A phenylalanine in a loop near the end of the chain stands out at this site on the leucine-responsive regulatory protein from Actinomycetes, where helices, strands and loops bring hydrophobic and charged side chains together. The binder is a 121-residue nanobody, numbered sequentially along its chain rather than by an antibody scheme. All structures and outcomes here are computed predictions, and real binding may differ.

Target sequence: MTDLPKDVRGLDHIDLELLSLLRADGRMPNNALAERVGIAPSTCLTRIRRLREIGAIRGFHADVDPSWIGRPIQAMIAVRIRSDARDGIGKFAESLAGIPAVRDVYFISGNYDFLLHVAAADVDDLRSVITERLSGTRLIAGTETYLIFEHRRGG

Starting binder: QVQLVESGGGLVQAGGSLRLSCAASGFTSKNYFMWWYRQAPGKEREWVAAINVGTGATWYADSVKGRFTISRDNAKNTVYLQMNSLKPEDTAVYYCNVLIPGKNGPPSSYWGQGTQVTVSA

A model of the two together, with the target as the first chain:
């Protein structure tokens, strides 16, 4: 590649390549990263620390299959908030993320306000998340549930 | 009133086959999911196979892929579970479940009484 990619929010092409490599393998050793992008290992460590400090790298986490921790049933739950909810949606989103079955919370546009990615032990557990943890808050006007039978990560 | 009746369980030698049936009645929705679950003694209930009766799409747990087949007879509101190459670890009570999507609320879930499958060594 003879042309450098354009900077994105102050990141140069080395930063972008480090992000790409770490996105594919978050446990790639620092020396291997440095070799792949053509910089000294100490420089590579400094760059990765900066990428974390500015929030370009949000963290390093295992990608765990929920079936191995007793939650093989997955669903996407669309949630609509009652019109009379007065508090900021951010506080409500934080409360949703605190529900143990909830893996991800998305604030969305359209007929619903949130999409929740949940993992549950079975279909009854899934129903109880909706009826006891969501509808019991009295902030929710309605839900719609989409079962997930297969999930493929892009990239 | 929703009713699910499982049948077809029994005792079979390892390597054998059984066909389970689940006859569903008492609801009018045409777009719902039928599931087979099983529960072995001392273990938690686990899903085995599922079918979207509207689209015909099917899914299987890894432990039964290639050995079990779920199918449906739309005219009879009945789903079947063909179980081949049975192993002793398939021994369990097999339950049928109907999951009907909710229109502005949680889905409805209904369970049958279960049918015993015993696979001897």
């Amino acid at each position: 590649m003879t042309d450098l990619p354009k900077d994105v929010r102050g990141l140069d092409h080395i930063d972008l390549e480090l992000l790409s490599l770490l996105r594919a393998d978050g446990r790639m050793p620092n020396n291997a990263l440095a070799e792949r992008v053509g910089i000294a290992p100490s420089t590579c460590l400094t760059r990765i620390r900066r990428l974390r400090e500015i929030g370009a790298i949000r963290g390093f986490h295992a990608d765990v299959d929920p079936s191995w921790i007793g939650r093989p049933i997955q669903a996407m739950i669309a949630v609509r908030i009652r019109s009379d909810a007065r508090d900021g949606i951010g506080k409500f989103a934080e409360s949703l993320a605190g529900i143990p079955a909830v893996r991800d919370v998305y604030f969305i546009s359209g007929n619903y306000d949130f999409l929740l990615h949940v993992a549950a032990a079975d279909v009854d557990d899934l129903r109880s998340v909706i009826t006891e943890r969501l509808s019991g808050t009295r902030l929710i006007a309605g839900t719609e549930t989409y079962l997930i039978f297969e999930h493929r990560r892009g990239g | 009133q929703v009713q699910l009746v499982e049948s077809g369980g029994g005792l079979v030698q390892a390597g054998g086959s059984l066909r389970l049936s689940c006859a569903a009645s008492g609801f009018t929705s045409k777009n719902y999911f039928m599931w087979w679950y099983r529960q072995a003694p001392g273990k938690e209930r686990e899903w085995v196979a599922a079918i979207n009766v509207g689209t015909g799409a099917t899914w299987y747990a890894d432990s039964v892929k290639g050995r079990f087949t779920i199918s449906r007879d739309n005219a009879k509101n009945t789903v079947y579970l063909q179980m081949n190459s049975l192993k002793p670890e398939d021994t369990a009570v097999y339950y049928c479940n109907v999951l009907i999507p909710g229109k502005n609320g949680p889905p409805s879930s209904y369970w049958g009484q279960g049918t015993q499958v015993t696979v001897s060594a």

Each step changes the best design so far and is compared with it. The starting binder has no reliably predicted position on the target, so its residues have no contacts to report.

Step 1 changes serine 109 to asparagine in CDR3, the binder's third recognition loop. Probably, this leaves the binder holding the target less tightly in the prediction. Its placement stays uncertain, so no contact explains the loss.

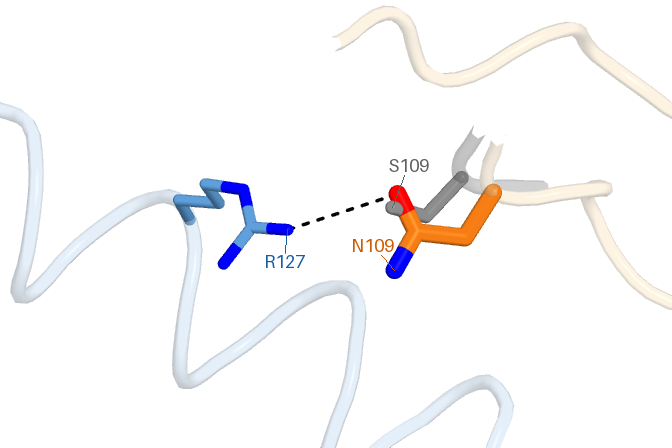
Serine 109 to asparagine near target Arg127, with the old binder laid onto the new pose, the old side chain gray, the new one orange and target residues blue. In every panel, a dashed line is a polar contact in that particular model; the text goes by what most predictions agree on, which may be fewer bonds.

Step 2 changes proline 107 to isoleucine in CDR3. Binding is evaluated, and the change is predicted to hurt. No dependable pose emerges. Proline restricts the backbone, so replacing it may loosen the loop.

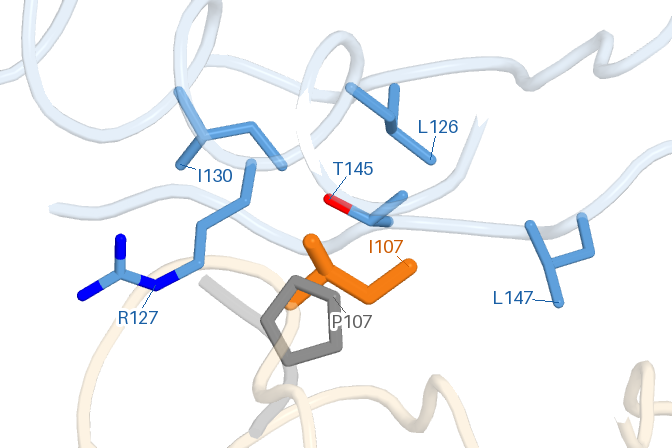
Proline 107 to isoleucine, with target Leu126, Arg127, Ile130, Thr145 and Leu147.

Step 3 changes tryptophan 35 to isoleucine in CDR1, tryptophan 59 to lysine in CDR2 and asparagine 97 to glutamate in CDR3. The result is a looser predicted binder than the start, still without a settled position. Losing large aromatic surfaces could matter, but the three effects cannot be separated.

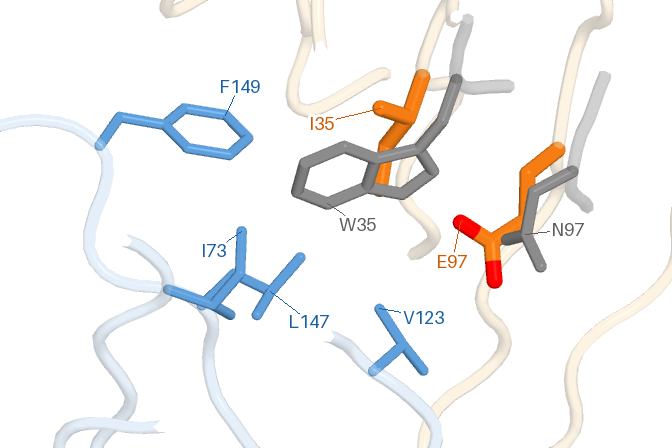
Tryptophan 35 to isoleucine and asparagine 97 to glutamate, with target Ile73, Val123, Leu147 and Phe149.

Step 4 changes serine 108 to aspartate, adding a negative charge to CDR3. I'd call it a loser for predicted binding. The pose is too uncertain to say why.

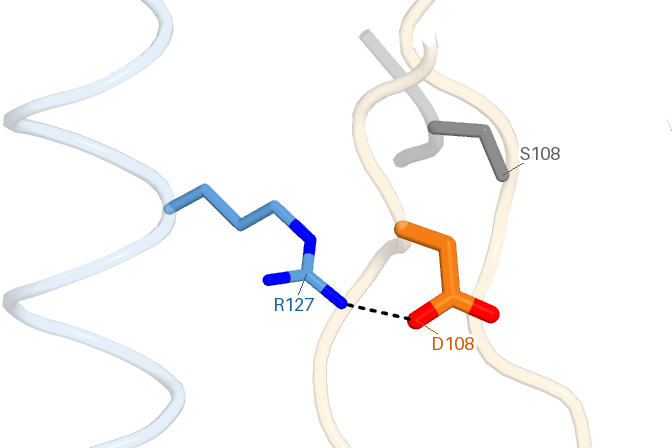
Serine 108 to aspartate, with target Arg127.

Step 5 changes leucine 99 to serine, proline 107 to threonine and serine 108 to arginine, all in CDR3. The entry is a computed regression from the start. The more polar loop finds no definite place on the target, and no single change can be blamed.

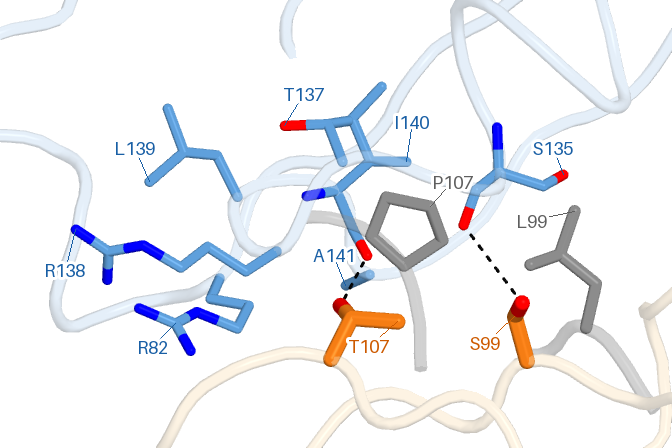
Proline 107 to threonine and leucine 99 to serine, with the old binder laid onto the new pose near target Arg82, Arg138 and Ile140.

Step 6 changes phenylalanine 33 to alanine in CDR1 and glycine 105 to leucine in CDR3. The pair probably weakens the modelled hold on the target. One change removes a ring and the other restricts a flexible backbone, but there is no trustworthy pose in which to weigh them.

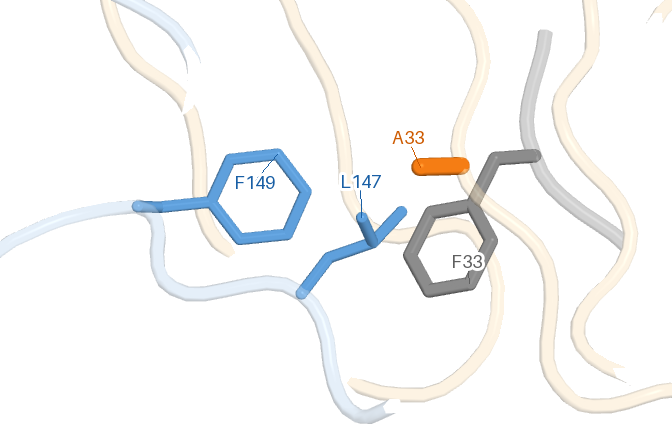
Phenylalanine 33 to alanine, with target Leu147 and Phe149.

Step 7 changes asparagine 97 to tryptophan and serine 109 to aspartate, toward opposite ends of CDR3. On evaluation, they hurt predicted binding. The added bulk and charge leave the placement unresolved and the cause unknown.

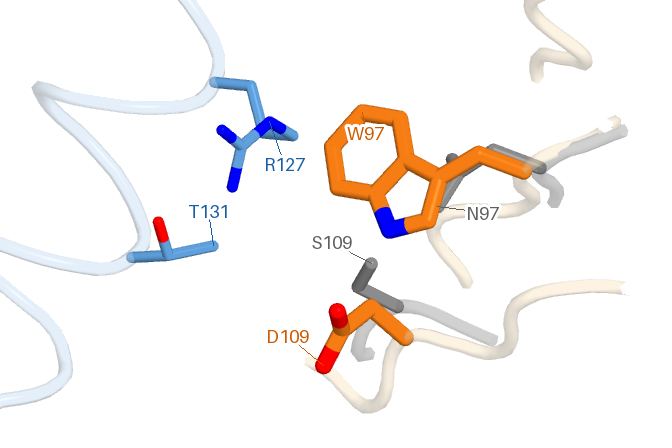
Serine 109 to aspartate and asparagine 97 to tryptophan, with the old binder laid onto the new pose near target Arg127 and Thr131.

Step 8 changes asparagine 104 to arginine in the middle of CDR3. The resulting design is expected to bind more loosely than the start. No partner can be assigned to the long, positive side chain.

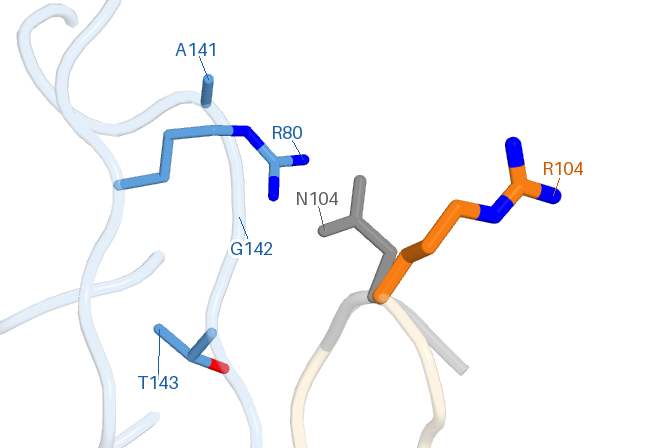
Asparagine 104 to arginine, with target Arg80, Ala141, Gly142 and Thr143.

Step 9 changes glycine 105 to leucine on its own. I'd count this as a loss for modelled binding, again with no clear pose. The change is therefore unfavorable even without its partner from step 6, perhaps because the loop needs glycine's backbone freedom.

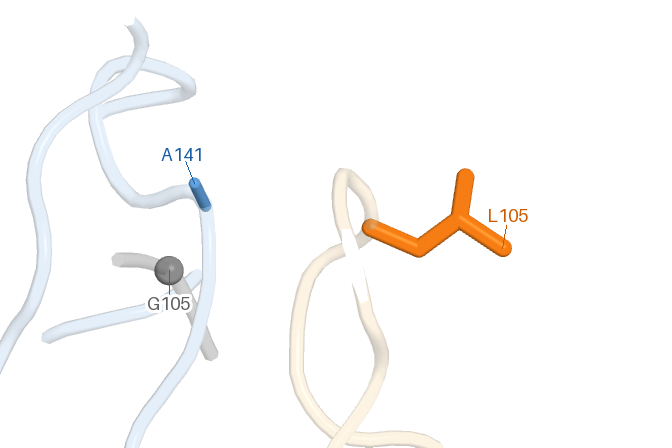
Glycine 105 to leucine, with the old binder laid onto the new pose near target Ala141.

Step 10 changes proline 101 to leucine in CDR3. The entry is a large predicted improvement, and this becomes the best design so far. The binder now has a credible pose, although Leu101 only grazes target Thr145. So light a contact hardly explains the gain. Removing proline's constraint may let the loop adopt a shape that seats the rest of the binding face.

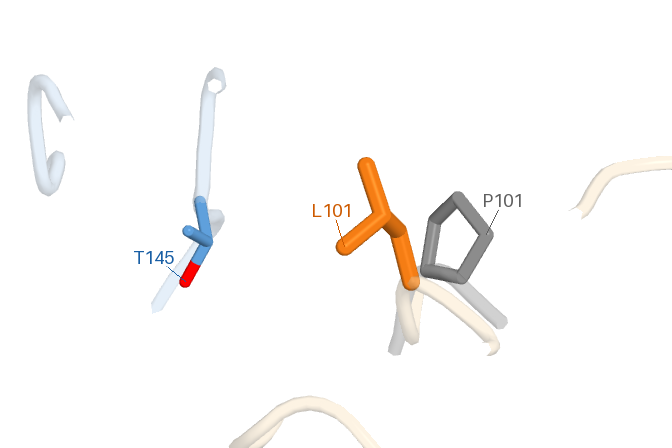
Proline 101 to leucine, with target Thr145.

Step 11 changes leucine 99 to isoleucine, lysine 103 to glutamine and serine 108 to arginine in CDR3. Leu99 rests against target Val123 and Leu147, Lys103 brushes target Tyr112, Thr143 and Glu144, and Ser108 just reaches target Arg127. Probably, the set leaves predicted binding weaker, and it is dropped.

Ile99 keeps only target Val123, Gln103 keeps the same light contacts, and Arg108 puts a positive charge beside target Arg127. Binder Leu101, Asn104 and Pro107 gain contacts with target Leu147, Thr143 and Val123, respectively. However, the binder's framework residue Tyr37 loses its packing and hydrogen bond with target Val123, and its Arg45 loses a salt bridge to target Asp124. Charge repulsion and a disturbed framework contact may outweigh the gains.

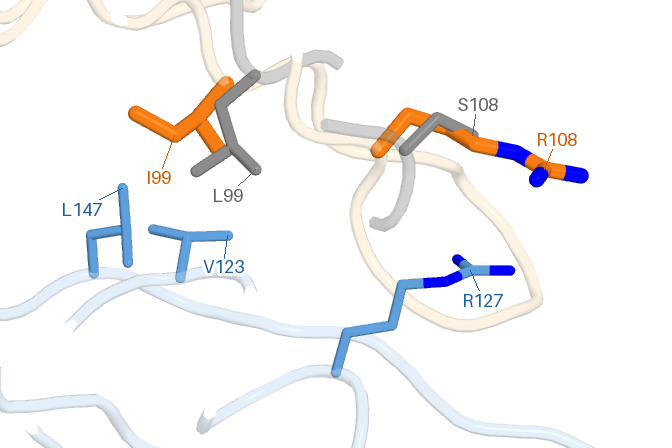
Leucine 99 to isoleucine and serine 108 to arginine, with target Val123, Arg127 and Leu147.

Step 12 changes asparagine 104 to glycine, removing a side chain at a position that hydrogen bonds to target Arg80. In the prediction, this neither helps nor hurts appreciably, so Asn104 stays. The backbone of Gly104 hydrogen bonds to target Glu144 and to the backbone of target Thr143, which plausibly offsets the lost bond.

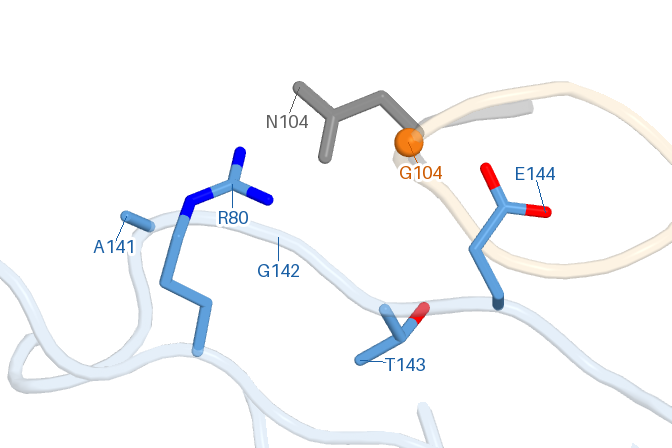
Asparagine 104 to glycine, with target Arg80, Thr143 and Glu144.

Step 13 changes alanine 50 to asparagine in CDR2, with asparagine 97 to aspartate and leucine 101 to serine in CDR3. Ala50 lies against target Phe149, while Asn97 and Leu101 lightly touch target Val123 and Thr145, respectively. The result is a far looser predicted binder than the best design so far. The defined pose disappears. Polar or charged groups may suit this largely hydrophobic surface poorly, though no change is tested alone.

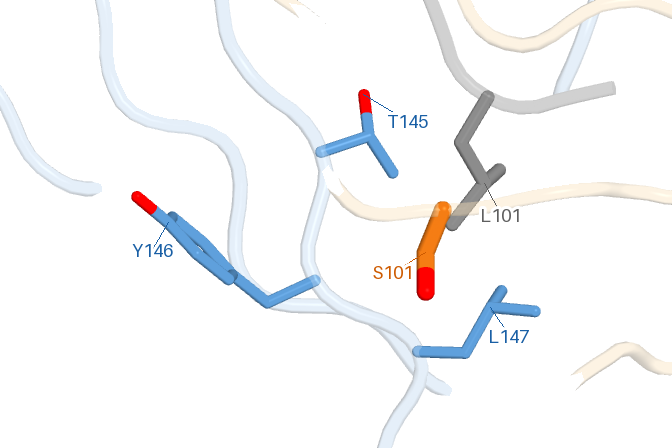
Leucine 101 to serine, with target Thr145, Tyr146 and Leu147.

Step 14 changes leucine 101 to lysine and proline 107 to glycine. Leu101 skims target Thr145, and the backbone of Pro107 hydrogen bonds to target Arg127. I'd call the pair a heavy loser for predicted binding. The binder can no longer be placed reliably. Charge at 101, extra flexibility at 107, or both could unsettle CDR3.

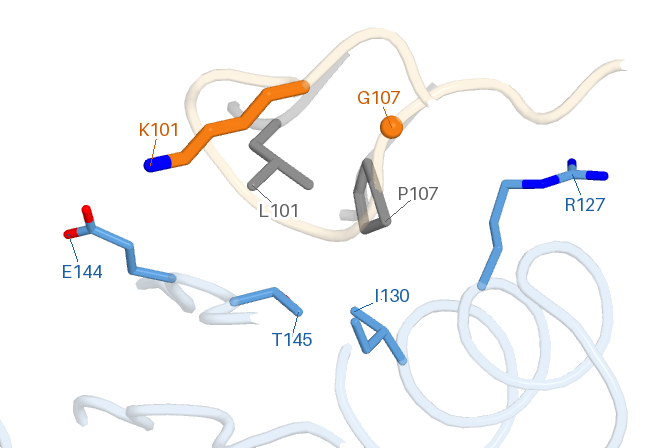
Proline 107 to glycine and leucine 101 to lysine, with target Arg127, Ile130, Glu144 and Thr145.

Step 15 changes tryptophan 35 to lysine in CDR1, where the indole ring sits against target Ile73, Val123 and Phe149. The entry is a large computed regression. This single change is enough to lose the pose, which suggests that Trp35 is an anchor. A narrow, charged lysine is unlikely to cover a hydrophobic patch as the broad ring does.

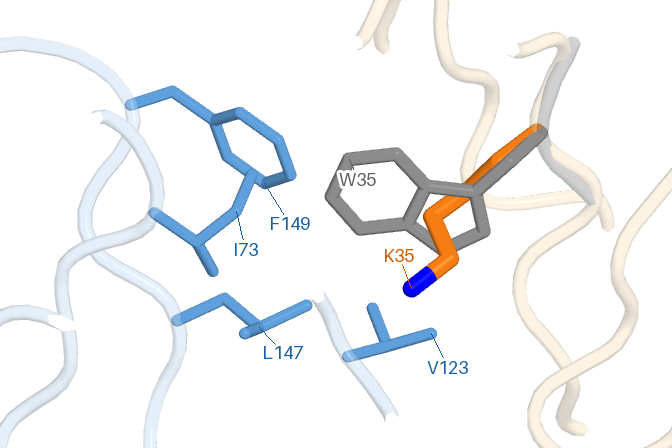
Tryptophan 35 to lysine, with the variant laid onto the earlier design's pose near target Ile73, Val123, Leu147 and Phe149.

Step 16 changes tryptophan 35 to serine, proline 107 to valine and serine 109 to valine. Trp35 covers the patch just described, the Pro107 backbone bonds to target Arg127, and Ser109 hydrogen bonds to target Asp124. These probably leave the binder holding far less tightly in the model, and its position again becomes uncertain. Losing the ring fits step 15, but valine's inability to make a side-chain hydrogen bond at 109 may also contribute.

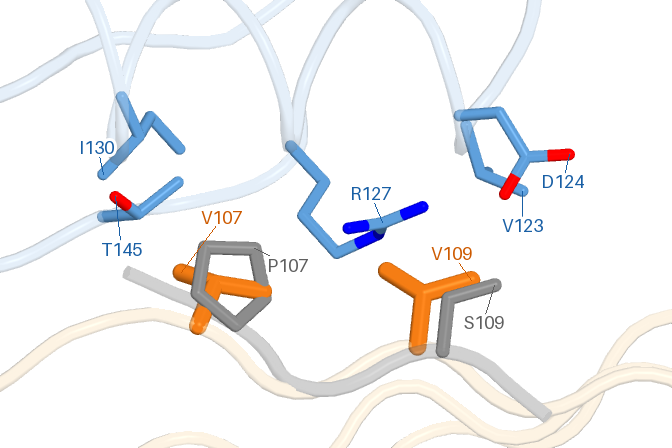
Proline 107 to valine and serine 109 to valine, with target Val123, Asp124, Arg127, Ile130 and Thr145.

Step 17 changes tyrosine 32 to serine and phenylalanine 33 to tyrosine in CDR1, and glycine 54 to glutamate in CDR2. Phe33 presses against target Leu147 and Phe149, while the other two make no consistent contact. On evaluation, the set helps predicted binding, and all three are carried forward with Leu101.

Tyr33 keeps the same partners, Ser32 and Glu54 still lack stable contacts, and binder Leu101 now settles against target Leu147. That added packing may reflect a better fit, but the contacts do not show which change is responsible.

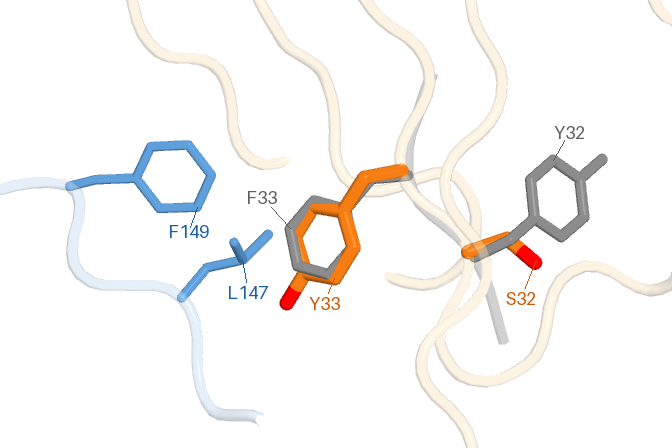
Phenylalanine 33 to tyrosine and tyrosine 32 to serine, with target Leu147 and Phe149.

Step 18 changes leucine 99 to threonine and serine 109 to asparagine in CDR3. Leu99 contacts target Val123 and Leu147, and Ser109 hydrogen bonds to target Asp124. The result is a tighter predicted binder than the best design so far, and both changes are kept.

Thr99 only brushes target Val123, while binder Trp35 gains contact with target Leu147. Asn109 keeps the bond to target Asp124, lies against target Val123 and hydrogen bonds to its backbone. The smaller residue at 99 may make room for Trp35 while the longer amide at 109 reaches further, though neither effect is isolated here. Asn109 alone fares worse in step 1, so its value seems to depend on the surrounding changes.

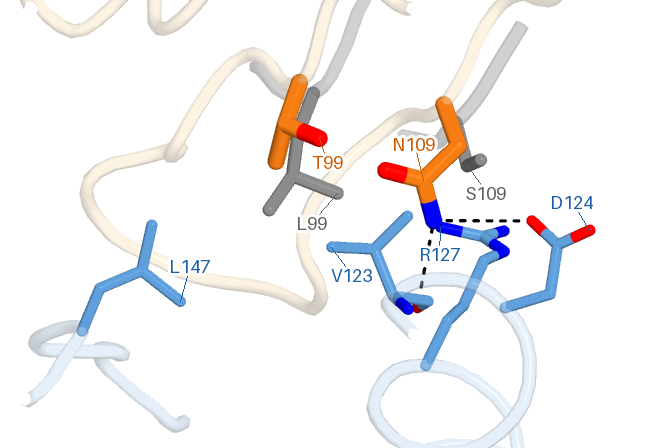
Serine 109 to asparagine and leucine 99 to threonine, with target Val123, Asp124, Arg127 and Leu147.

The best design overall comes from step 18 and carries Ser32, Tyr33, Glu54, Thr99, Leu101 and Asn109. It is predicted to bind far better than the start, with moderate confidence in the interface.

Final binder: QVQLVESGGGLVQAGGSLRLSCAASGFTSKNSYMWWYRQAPGKEREWVAAINVETGATWYADSVKGRFTISRDNAKNTVYLQMNSLKPEDTAVYYCNVTILGKNGPPSNYWGQGTQVTVSA

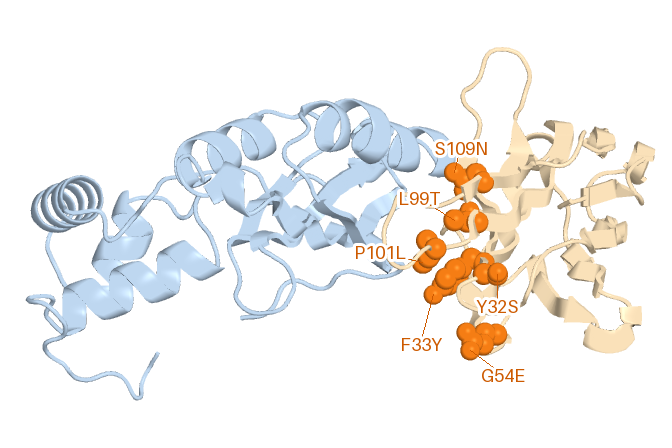
The whole final complex, with the target pale blue, the binder pale orange and the side chains that differ from the start as orange spheres.

The predictions favor a binder that covers target Ile73, Val123, Leu147 and Phe149 with aromatic and other nonpolar side chains. Binder Trp35 has the clearest support, and Tyr33, Trp47, Ala50 and Trp59 complete that surface. In CDR3 they favor leucine at 101, against target Thr145 and Leu147, and a small threonine at 99 paired with a hydrogen-bonding asparagine at 109. Gly105, Pro106 and Pro107 appear worth keeping: the glycine bonds to the backbone of target Thr143, and the prolines meet the target helix around Arg127. Binder position 104 tolerates either asparagine or glycine.

The binder's framework also takes part. Its positive Arg45 pairs with target Asp122 and Asp124, while Tyr37 and Trp111 combine ring packing with hydrogen bonds around target Val123 and Asp124. The predictions argue against replacing the binder's ring at 35 with a charged side chain. With less certainty, because those changes come in groups, they also disfavor serine at 35, polar replacements at 50 and 101, and a positive charge at 108 beside target Arg127.